The binder, an antibody Fv, covers a patch of helices and adjoining loops on an archaeal arsenate reductase (glutaredoxin), a surface mixing charged, polar and hydrophobic residues. All structures and outcomes here are model predictions, and experiments might show otherwise.

Target: MKYYHNPRCSKSRQGLEFIPSNCKIILYLKEDVSADDYASILQRYDGNVLDLLRNQELPAKGVNFNSYRIDELAEFLTQNPIVLQRPILDDGESIIIGRPVENISTHLNI

Starting design: VH: QVQLKQSGPGLVQPSQSLSITCTVSGFSLTSFNVHWVRQSPGKGLEWLGVIGVGGSTDYNTPFTSRLSINKDNSKSQVFFKMNSLQSNDTAIYYCARDNLVPGTQLPYWGQGTLVTVSA VL: DILLTQSPVILSVSPGERVSFSCRASQSVGDYLHWYQQRTNGSPRLLIKYAKYRGSGIPSRFSGSGSGTDFTLSINSVESEDIADYYCQQSYSLPYTFGAGTKLELK

This is the structural model for those sequences.
């Protein structure tokens, strides 16, 4: 189980309160997350793939993400990790975006 | 709940046109593309085309001269029209939703519309 | 167009047996290969996406493997509800293409 966390994000801090103590906390803005790891998140997410992107960030402005394949989005995120939506819970199978934060607690049956 | 509901079955005379309406719910046509796929005994599952969130279309090459896909975002409807039908166009026609970006799969399908072109 | 060749045409197995379905692409599709189940009178149902990930609500007895040109769908213990046709589909390039399918039947 992995939790993709930004300590400066209030929703990321709120979602952390639901996370078991044995969960790996990934500080994705400080750690090098691989293109393969980003691709796996993008491929496992059940929904609009662009829910995983923060279009308001400067590197994302004016980019037509609708034309990007999964592998191209993954590479983009390695170069621009601030564009990754947070928080993200990865339970090894499912990808959950904690927006609203209750998506995390609902998934964990809390 | 994501649903795609298609207009009912059709009997079409040779050389006439086919129209199918796909009414969607549980998602917005401004956030997802809609694809059309048909299934026939002769060619199996065959991708026909897609309409994108912005309204642009891509058609499979054999159909470019006779296929038109349009949509009305406010009505949550996608309109499939194919002209000049022949007997080998007899098939079940499906609309299906993707997950927006190129290379995503088709996780949600309509119930299908059986179209029979009389001999 | 990318041709997908599925084999065998028919699989006959007993309940509880392991079964595997083959799909070969005429050129590399990377991992942009997906598997669908279609029951009689039903629409296609997504089983496996990107060669190896189960779709939403898909039982754990279904698994997928492969990349590039050679792909396998497996059911580790066949149940009677698994009687259906199985199709591979590539999303690497337009037009999307499907295999001709493999029919699963019980002995």
């Amino acid at each position: 189980m992995k939790y993709y966390h930004n300590p400066r994000c209030s929703k990321s801090r709120q979602g952390l309160e639901f996370i078991p103590s044995n969960c790996k906390i990934i500080l994705y803005l400080k750690e090098d997350v691989s293109a393969d790891d980003y691709a796996s998140i993008l491929q496992r997410y059940d929904g609009n793939v662009l829910d995983l992107l923060r279009n308001q960030e400067l590197p994302a402005k004016g980019v037509n993400f609708n034309s990007y394949r999964i592998d191209e989005l993954a590479e983009f995120l390695t170069q621009n990790p601030i564009v990754l939506q947070r928080p993200i819970l990865d339970d090894g199978e499912s990808i959950i975006i904690g927006r609203p934060v209750e998506n995390i607690s609902t998934h964990l049956n809390i | 709940q994501v649903q795609l509901k298609q207009s009912g079955p059709g009997l079409v005379q040779p050389s006439q046109s086919l129209s199918i309406t796909c009414t969607v719910s549980g998602f917005s046509l401004t956030s997802f593309n809609v694809h059309w796929v048909r299934q026939s005994p002769g060619k199996g599952l065959e991708w026909l085309g897609v309409i994108g969130v912005g309204g642009s279309t891509d058609y499979n090459t054999p159909f470019t001269s006779r296929l038109s896909i349009n949509k009305d975002n406010s009505k949550s409807q996608v309109f499939f029209k194919m002209n000049s039908l022949q007997s080998n166009d007899t098939a079940i026609y499906y609309c299906a939703r993707d997950n927006l970006v190129p290379g995503t799969q088709l996780p949600y399908w309509g119930q299908g519309t059986l179209v029979t072109v009389s001999a | 167009d990318i041709l997908l060749t599925q084999s065998p045409v028919i699989l006959s197995v007993s309940p509880g047996e392991r079964v595997s379905f083959s799909c070969r692409a005429s050129q590399s599709v990377g991992d942009y290969l997906h598997w669908y189940q279609q029951r009689t009178n039903g629409s296609p149902r997504l089983l496996i996406k990107y060669a190896k990930y189960r779709g939403s609500g898909i039982p754990s007895r279904f698994s997928g493997s492969g990349s590039g040109t050679d792909f396998t769908l497996s059911i580790n213990s066949v149940e009677s509800e698994d009687i259906a046709d199985y199709y591979c589909q590539q999303s690497y390039s337009l037009p999307y293409t499907f295999g001709a399918g493999t029919k699963l039947e019980l002995k």

H: and L: mark the binder's heavy and light chains, each numbered sequentially rather than by an antibody scheme. Unprefixed residues are the target's. Each candidate is made from, and compared with, the current lead, which is initially the starting design.

## Candidate 1

Problem: Is L:Tyr50→Asp bad news for predicted binding?

Solution: Yes, predicted binding suffers. In CDR-L2, the tyrosine rests against Gln43 and Ile70, while aspartate reaches only Gln43. L:Tyr32 also loses its hydrogen bonds to the Ile70 and Asp71 backbone, and H:Pro102 leaves Tyr68. A short, charged group probably covers hydrophobic Ile70 poorly, and a new hydrogen bond from H:Tyr108 to Asp46 does not compensate.

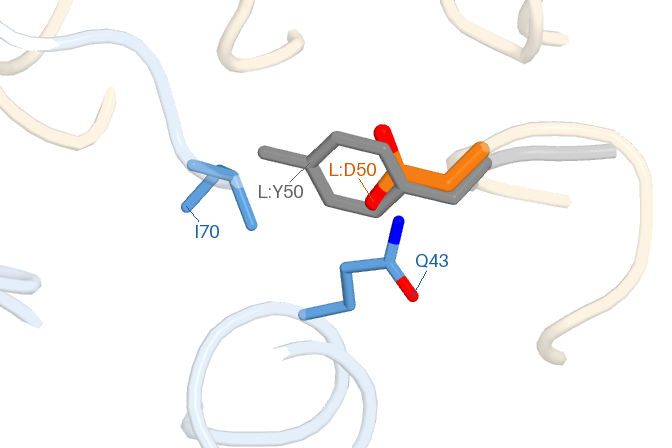
L:Tyr50→Asp near Gln43 and Ile70, with the old side chain gray, the new one orange and target residues blue. These views use one predicted model apiece and draw its polar contacts as dashes; some don't hold up in repeat predictions, and the text doesn't count them.

## Candidate 2

Problem: Does H:Phe32→Pro reduce the binder's modelled hold on the target?

Solution: Yes, the modelled hold is reduced. The CDR-H1 phenylalanine lies against Gly47 and Asn48, whereas proline makes no lasting contact. Neighbouring H:Ser31 still hydrogen-bonds to Asn48, but no longer through its backbone. Proline may both uncover this target loop and distort CDR-H1.

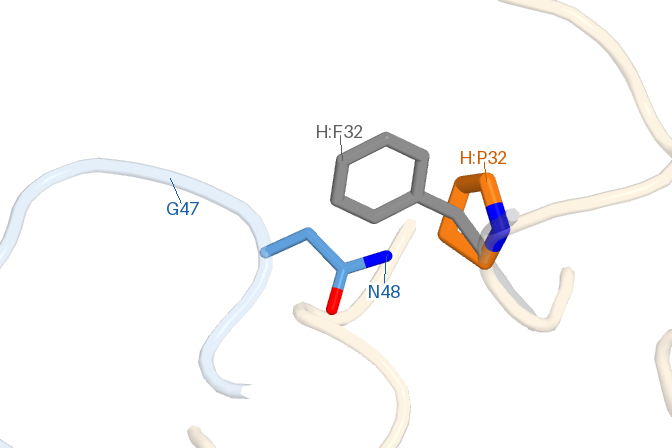
H:Phe32→Pro beside Gly47 and Asn48.

## Candidate 3

Problem: State whether L:Tyr50→Val is favourable or unfavourable for predicted binding.

Solution: Strongly unfavourable in the prediction. The complex cannot be placed reliably, so there are no new contacts to interpret. Valine, like aspartate, is probably too short to replace a ring spanning Gln43 and Ile70, and hydrophobicity alone seems insufficient.

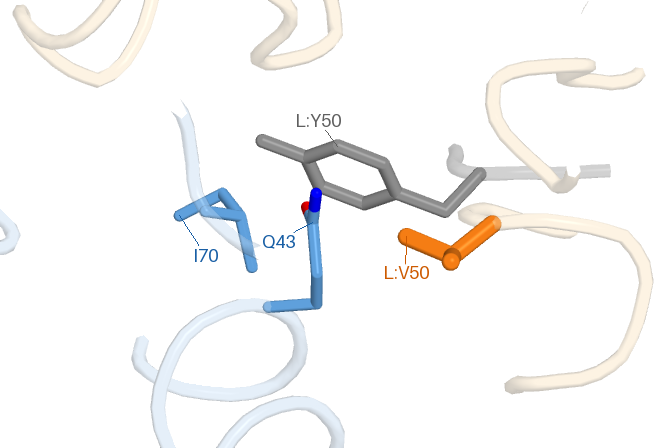
L:Tyr50→Val with Gln43 and Ile70.

## Candidate 4

Problem: Does H:Asn99→Gln spell trouble for predicted binding?

Solution: No, good news: predicted binding rises. In CDR-H3, asparagine leans on Gly47 and makes a backbone-to-backbone hydrogen bond with Val49. Glutamine keeps that bond and adds hydrogen bonds to the backbone of Tyr45, Asp46 and Gly47. Its extra methylene apparently brings the amide within reach of the loop. This candidate becomes the current lead.

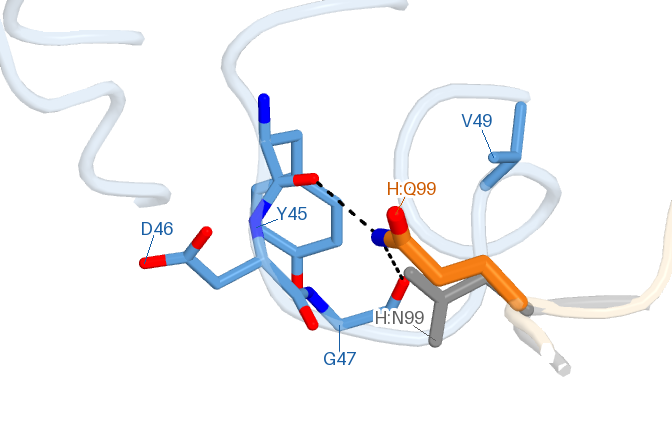
H:Asn99→Gln with Tyr45, Asp46, Gly47 and Val49.

## Candidate 5

Problem: Is H:Gln99→Ser expected to loosen the binder's hold?

Solution: Yes, a looser hold is expected. Serine keeps the backbone bond with Val49 but loses those to Tyr45, Asp46 and Gly47, presumably for lack of reach. The L:Lys49 salt bridge to Asp46 also disappears, as do the L:Tyr32 bonds to the Ile70 and Asp71 backbone. Glutamine stays.

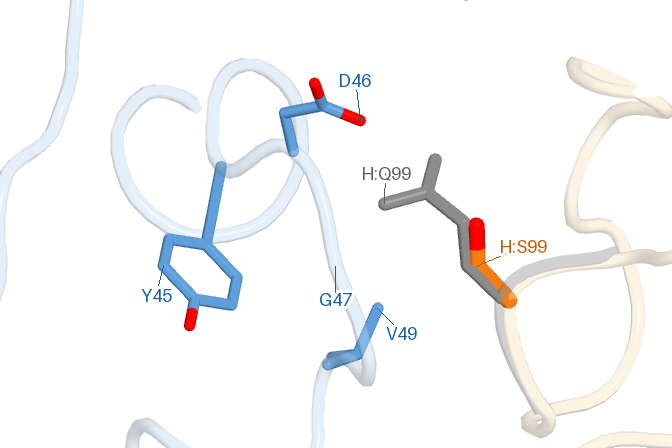
H:Gln99→Ser with Tyr45, Asp46, Gly47 and Val49.

## Candidate 6

Problem: State whether H:Gln99→Asn/L:Asp31→Lys helps or harms predicted binding.

Solution: It harms predicted binding. Asparagine again touches Gly47 and bonds with Val49, giving up glutamine's other hydrogen bonds. In CDR-L1, aspartate's hydrogen bond to Gln43 goes, and lysine finds no stable partner. Since asparagine is already the poorer choice, the cost of lysine itself remains uncertain.

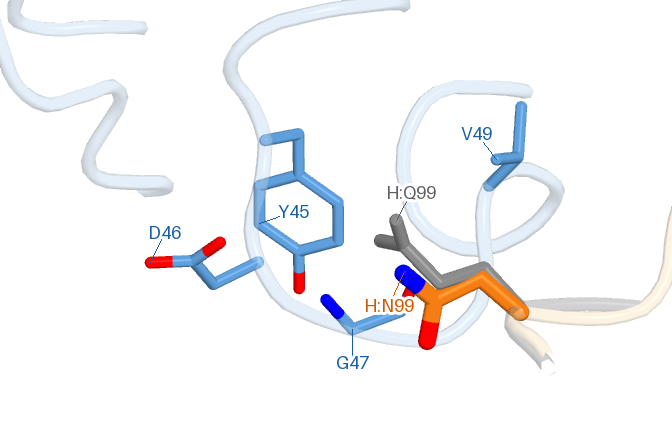
H:Gln99→Asn with Tyr45, Asp46, Gly47 and Val49.

## Candidate 7

Problem: Is H:Arg97→Lys bad news for computed binding?

Solution: Yes, computed binding falls. This CDR-H3 arginine only grazes Asp46, and lysine has no persistent contact. However, H:Gln99 loses its bonds to the backbone of Tyr45, Asp46 and Val49. Arginine's broad guanidinium group may help position CDR-H3 in a way that positive charge alone cannot.

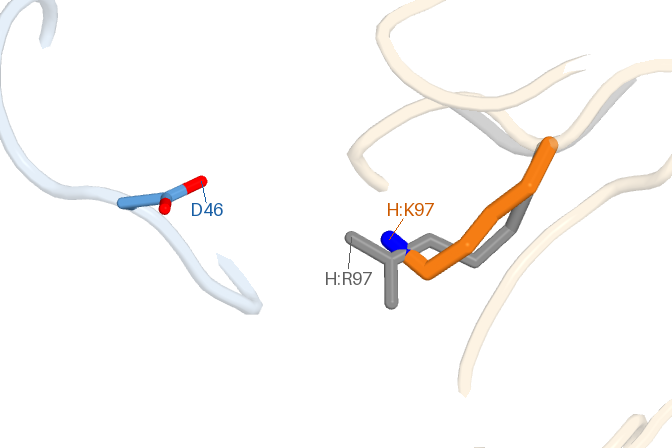
H:Arg97→Lys near Asp46.

## Candidate 8

Problem: Does H:Val53→Thr/L:Tyr53→Ser weaken the modelled grip on the target?

Solution: Yes, the modelled grip weakens. In CDR-H2, valine and threonine alike just brush Asn66. In CDR-L2, tyrosine hydrogen-bonds to Ser40 and lies along Gln43 and Arg44, while serine only skims Arg44. H:Val101 gains contact with Ile70, but H:Gln99 loses its Asp46 bond. Removing the ring is the likelier cause, though neither mutation is tested alone.

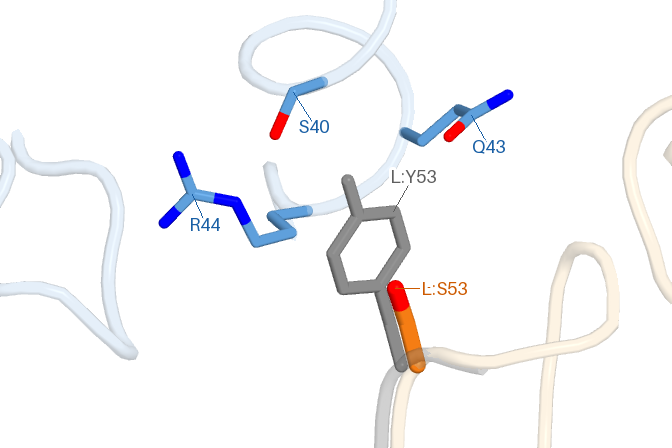
L:Tyr53→Ser with Ser40, Gln43 and Arg44.

## Candidate 9

Problem: State whether L:Tyr32→Ile/L:Tyr50→Thr is favourable or unfavourable for predicted binding.

Solution: Very unfavourable, by prediction, and no dependable binding geometry emerges. In the current lead, L:Tyr32 of CDR-L1 rests on Arg69 and hydrogen-bonds to Asp71 and the backbone of Ile70 and Asp71, while L:Tyr50 covers Gln43 and Ile70. Smaller, branched residues plausibly undermine this shared support around Ile70, but the blame cannot be divided.

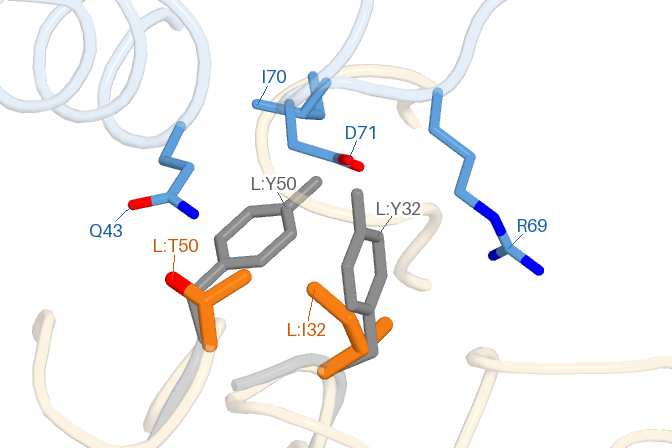
L:Tyr32→Ile/L:Tyr50→Thr laid onto the earlier design's pose, with Gln43, Arg69, Ile70 and Asp71.

## Candidate 10

Problem: Is H:Pro102→Lys a setback for predicted binding?

Solution: No, predicted binding improves. The CDR-H3 proline sits against Ser67 and Tyr68. Lysine contacts Ser67 and Arg69 and forms a backbone-to-backbone hydrogen bond with Tyr68, while L:Tyr32 gains packing against Ile70. Proline has no backbone NH and restricts the loop, so replacing it probably permits the new bond. This candidate becomes the current lead.

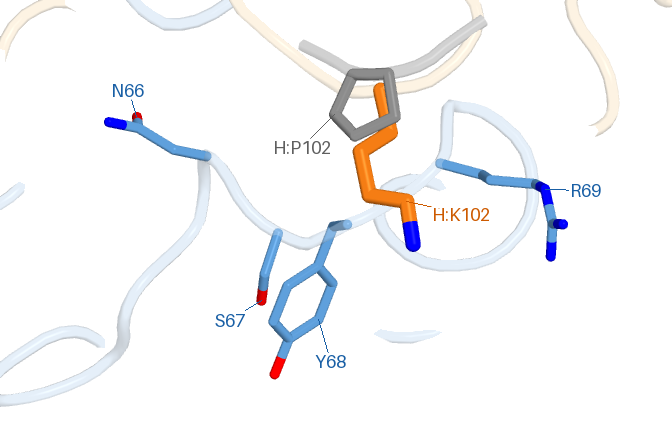
H:Pro102→Lys with Asn66, Ser67, Tyr68 and Arg69.

## Candidate 11

Problem: Does L:Tyr32→Ile reduce the binder's expected hold?

Solution: Yes, the expected hold is reduced. Tyrosine packs along Arg69, Ile70 and Asp71 and hydrogen-bonds to the latter pair. Isoleucine, lacking both ring and hydroxyl, keeps none of this. L:Tyr92 also lets go of Arg69, and new L:Lys49 contacts with Arg44 do not make up the loss. This site seems to need tyrosine's reach and polarity.

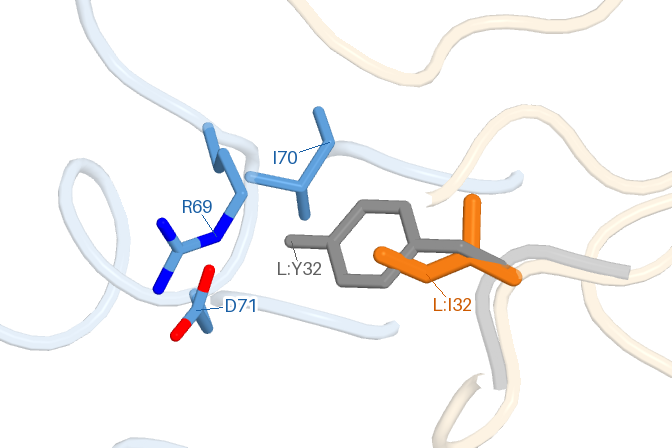
L:Tyr32→Ile with Arg69, Ile70 and Asp71.

## Candidate 12

Problem: State whether H:Leu100→Gly/L:Tyr92→Asp helps or harms predicted binding.

Solution: It helps predicted binding. In CDR-H3, glycine trades leucine's packing against Asn48, Leu50 and Asn66 for a backbone hydrogen bond to Asn66. In CDR-L3, aspartate keeps the backbone bond to Arg69 and replaces ring packing with a salt bridge. H:Val53 now settles against Asn66, while L:Tyr32 loses its Ile70 packing. A closer backbone approach and complementary charge could each contribute, but neither mutation is isolated. Both enter the current lead.

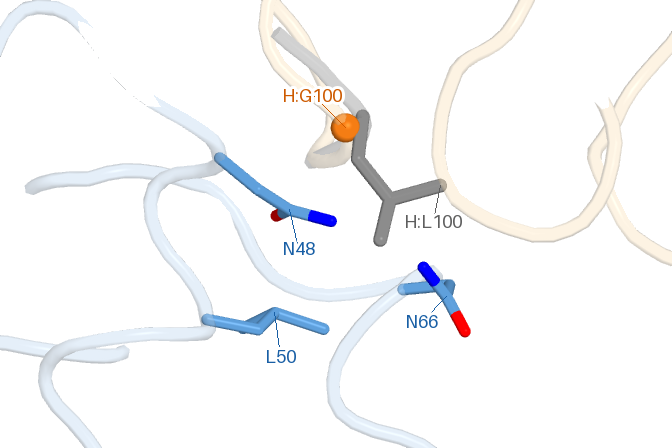
H:Leu100→Gly with Asn48, Leu50 and Asn66.

## Candidate 13

Problem: Is H:Val101→Phe bad news for modelled binding?

Solution: Yes, modelled binding suffers. The CDR-H3 valine nestles among Val49, Leu50 and Leu73. Phenylalanine keeps Val49 but exchanges the leucines for Asn66 and Ile70. The backbone bonds from H:Ser31 to Asn48 and H:Gln99 to Val49 vanish, suggesting that the ring is too large for this hydrophobic spot and displaces its neighbours.

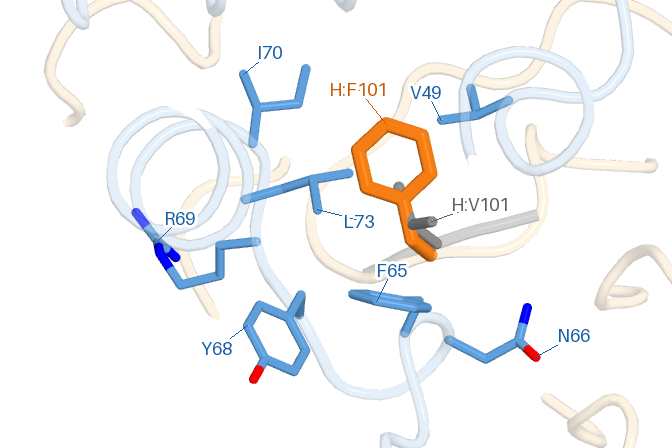
H:Val101→Phe with Val49, Phe65, Asn66, Tyr68, Arg69, Ile70 and Leu73.

## Candidate 14

Problem: Does H:Phe32→Val loosen the predicted hold?

Solution: No, the predicted hold is about the same. Valine loses Gly47 but, unlike proline, still touches Asn48. H:Ser31 swaps its backbone bond to Asn48 for a side-chain one, H:Arg97 bonds to Asn48, and L:Lys49 bonds to the Tyr45 backbone, while H:Val101 leaves Leu73. These shifts seem to balance, so a ring looks optional. The current lead keeps phenylalanine.

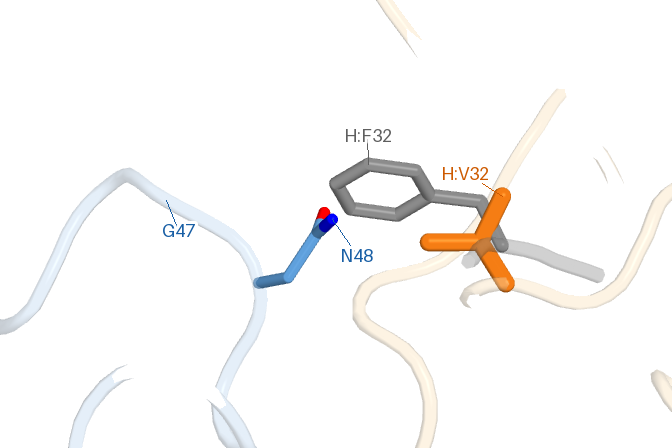
H:Phe32→Val beside Gly47 and Asn48.

## Candidate 15

Problem: State whether H:Ser31→Asn is favourable or unfavourable for computed binding.

Solution: Neither; the computed effect looks neutral. Both residues hydrogen-bond to Asn48 through the CDR-H1 backbone, which probably explains why the side chain matters little. Serine is retained.

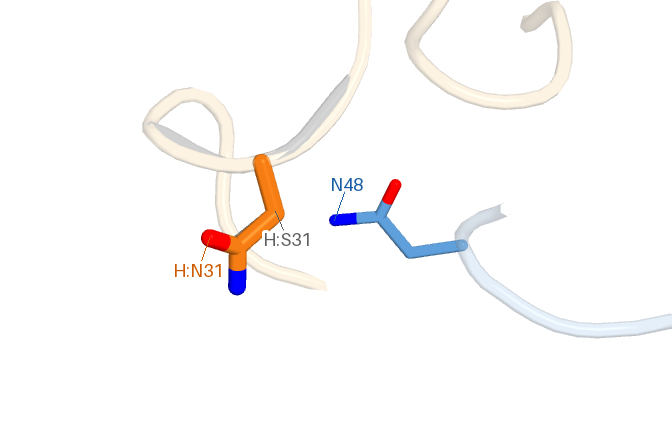
H:Ser31→Asn near Asn48.

## Candidate 16

Problem: Is H:Lys102→Arg bad news for predicted binding?

Solution: No, the prediction is about even. Arginine preserves the Ser67 and Arg69 contacts and the backbone bond with Tyr68, adding packing against Tyr68 without clear benefit. This fits the idea that the shared backbone bond matters more than the side chain's tip. Lysine stays.

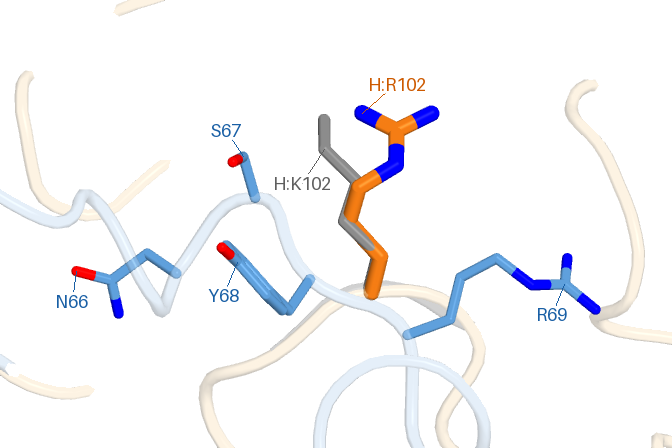
H:Lys102→Arg with Asn66, Ser67, Tyr68 and Arg69.

## What this target wants

The best design is candidate 12, carrying H:Asn99→Gln/H:Leu100→Gly/H:Pro102→Lys/L:Tyr92→Asp. It is predicted to bind far better than the starting design, with a confidently modelled interface.

Final design: VH: QVQLKQSGPGLVQPSQSLSITCTVSGFSLTSFNVHWVRQSPGKGLEWLGVIGVGGSTDYNTPFTSRLSINKDNSKSQVFFKMNSLQSNDTAIYYCARDQGVKGTQLPYWGQGTLVTVSA VL: DILLTQSPVILSVSPGERVSFSCRASQSVGDYLHWYQQRTNGSPRLLIKYAKYRGSGIPSRFSGSGSGTDFTLSINSVESEDIADYYCQQSDSLPYTFGAGTKLELK

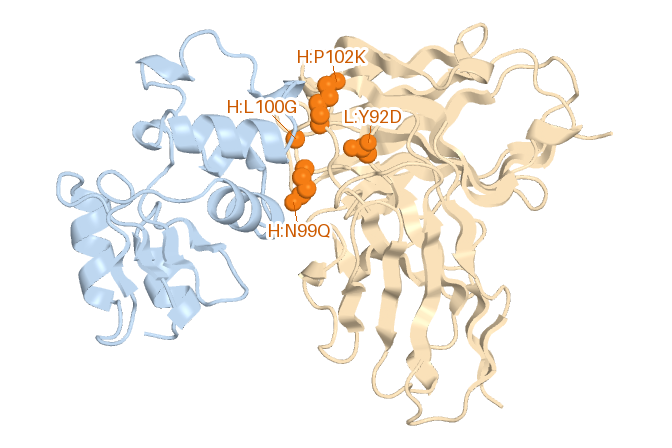
The whole final complex, with the target pale blue, the binder pale orange and side chains that differ from the start as orange spheres.

The predictions favour a CDR-H3 that hydrogen-bonds to the target's exposed backbone. H:Gln99 has the length to reach Tyr45 through Gly47, apparently supported by H:Arg97, and lysine or arginine at H:102 pairs with Tyr68. Compact, hydrophobic H:Val101 suits Val49, Leu50 and Leu73. H:Gly100 by Asn66 and acidic L:Asp92 by Arg69 are favoured as a pair.

On the light chain, the predictions favour tyrosines: L:Tyr32 along Arg69 to Asp71, L:Tyr50 across Gln43 and Ile70, and probably L:Tyr53 by Ser40 and Arg44. The L:Asp31 hydrogen bond to Gln43 and the salt bridges from L:Lys49 to Asp46 and L:Arg54 to Glu93 complete the modelled interface, though their individual worth is untested.

CDR-H1 is more forgiving, accepting asparagine at H:31 or valine at H:32. The predictions argue against shrinking those light-chain tyrosines, shortening H:Gln99, putting lysine at H:97 or a bulky ring at H:101, and using proline at H:32 or H:102.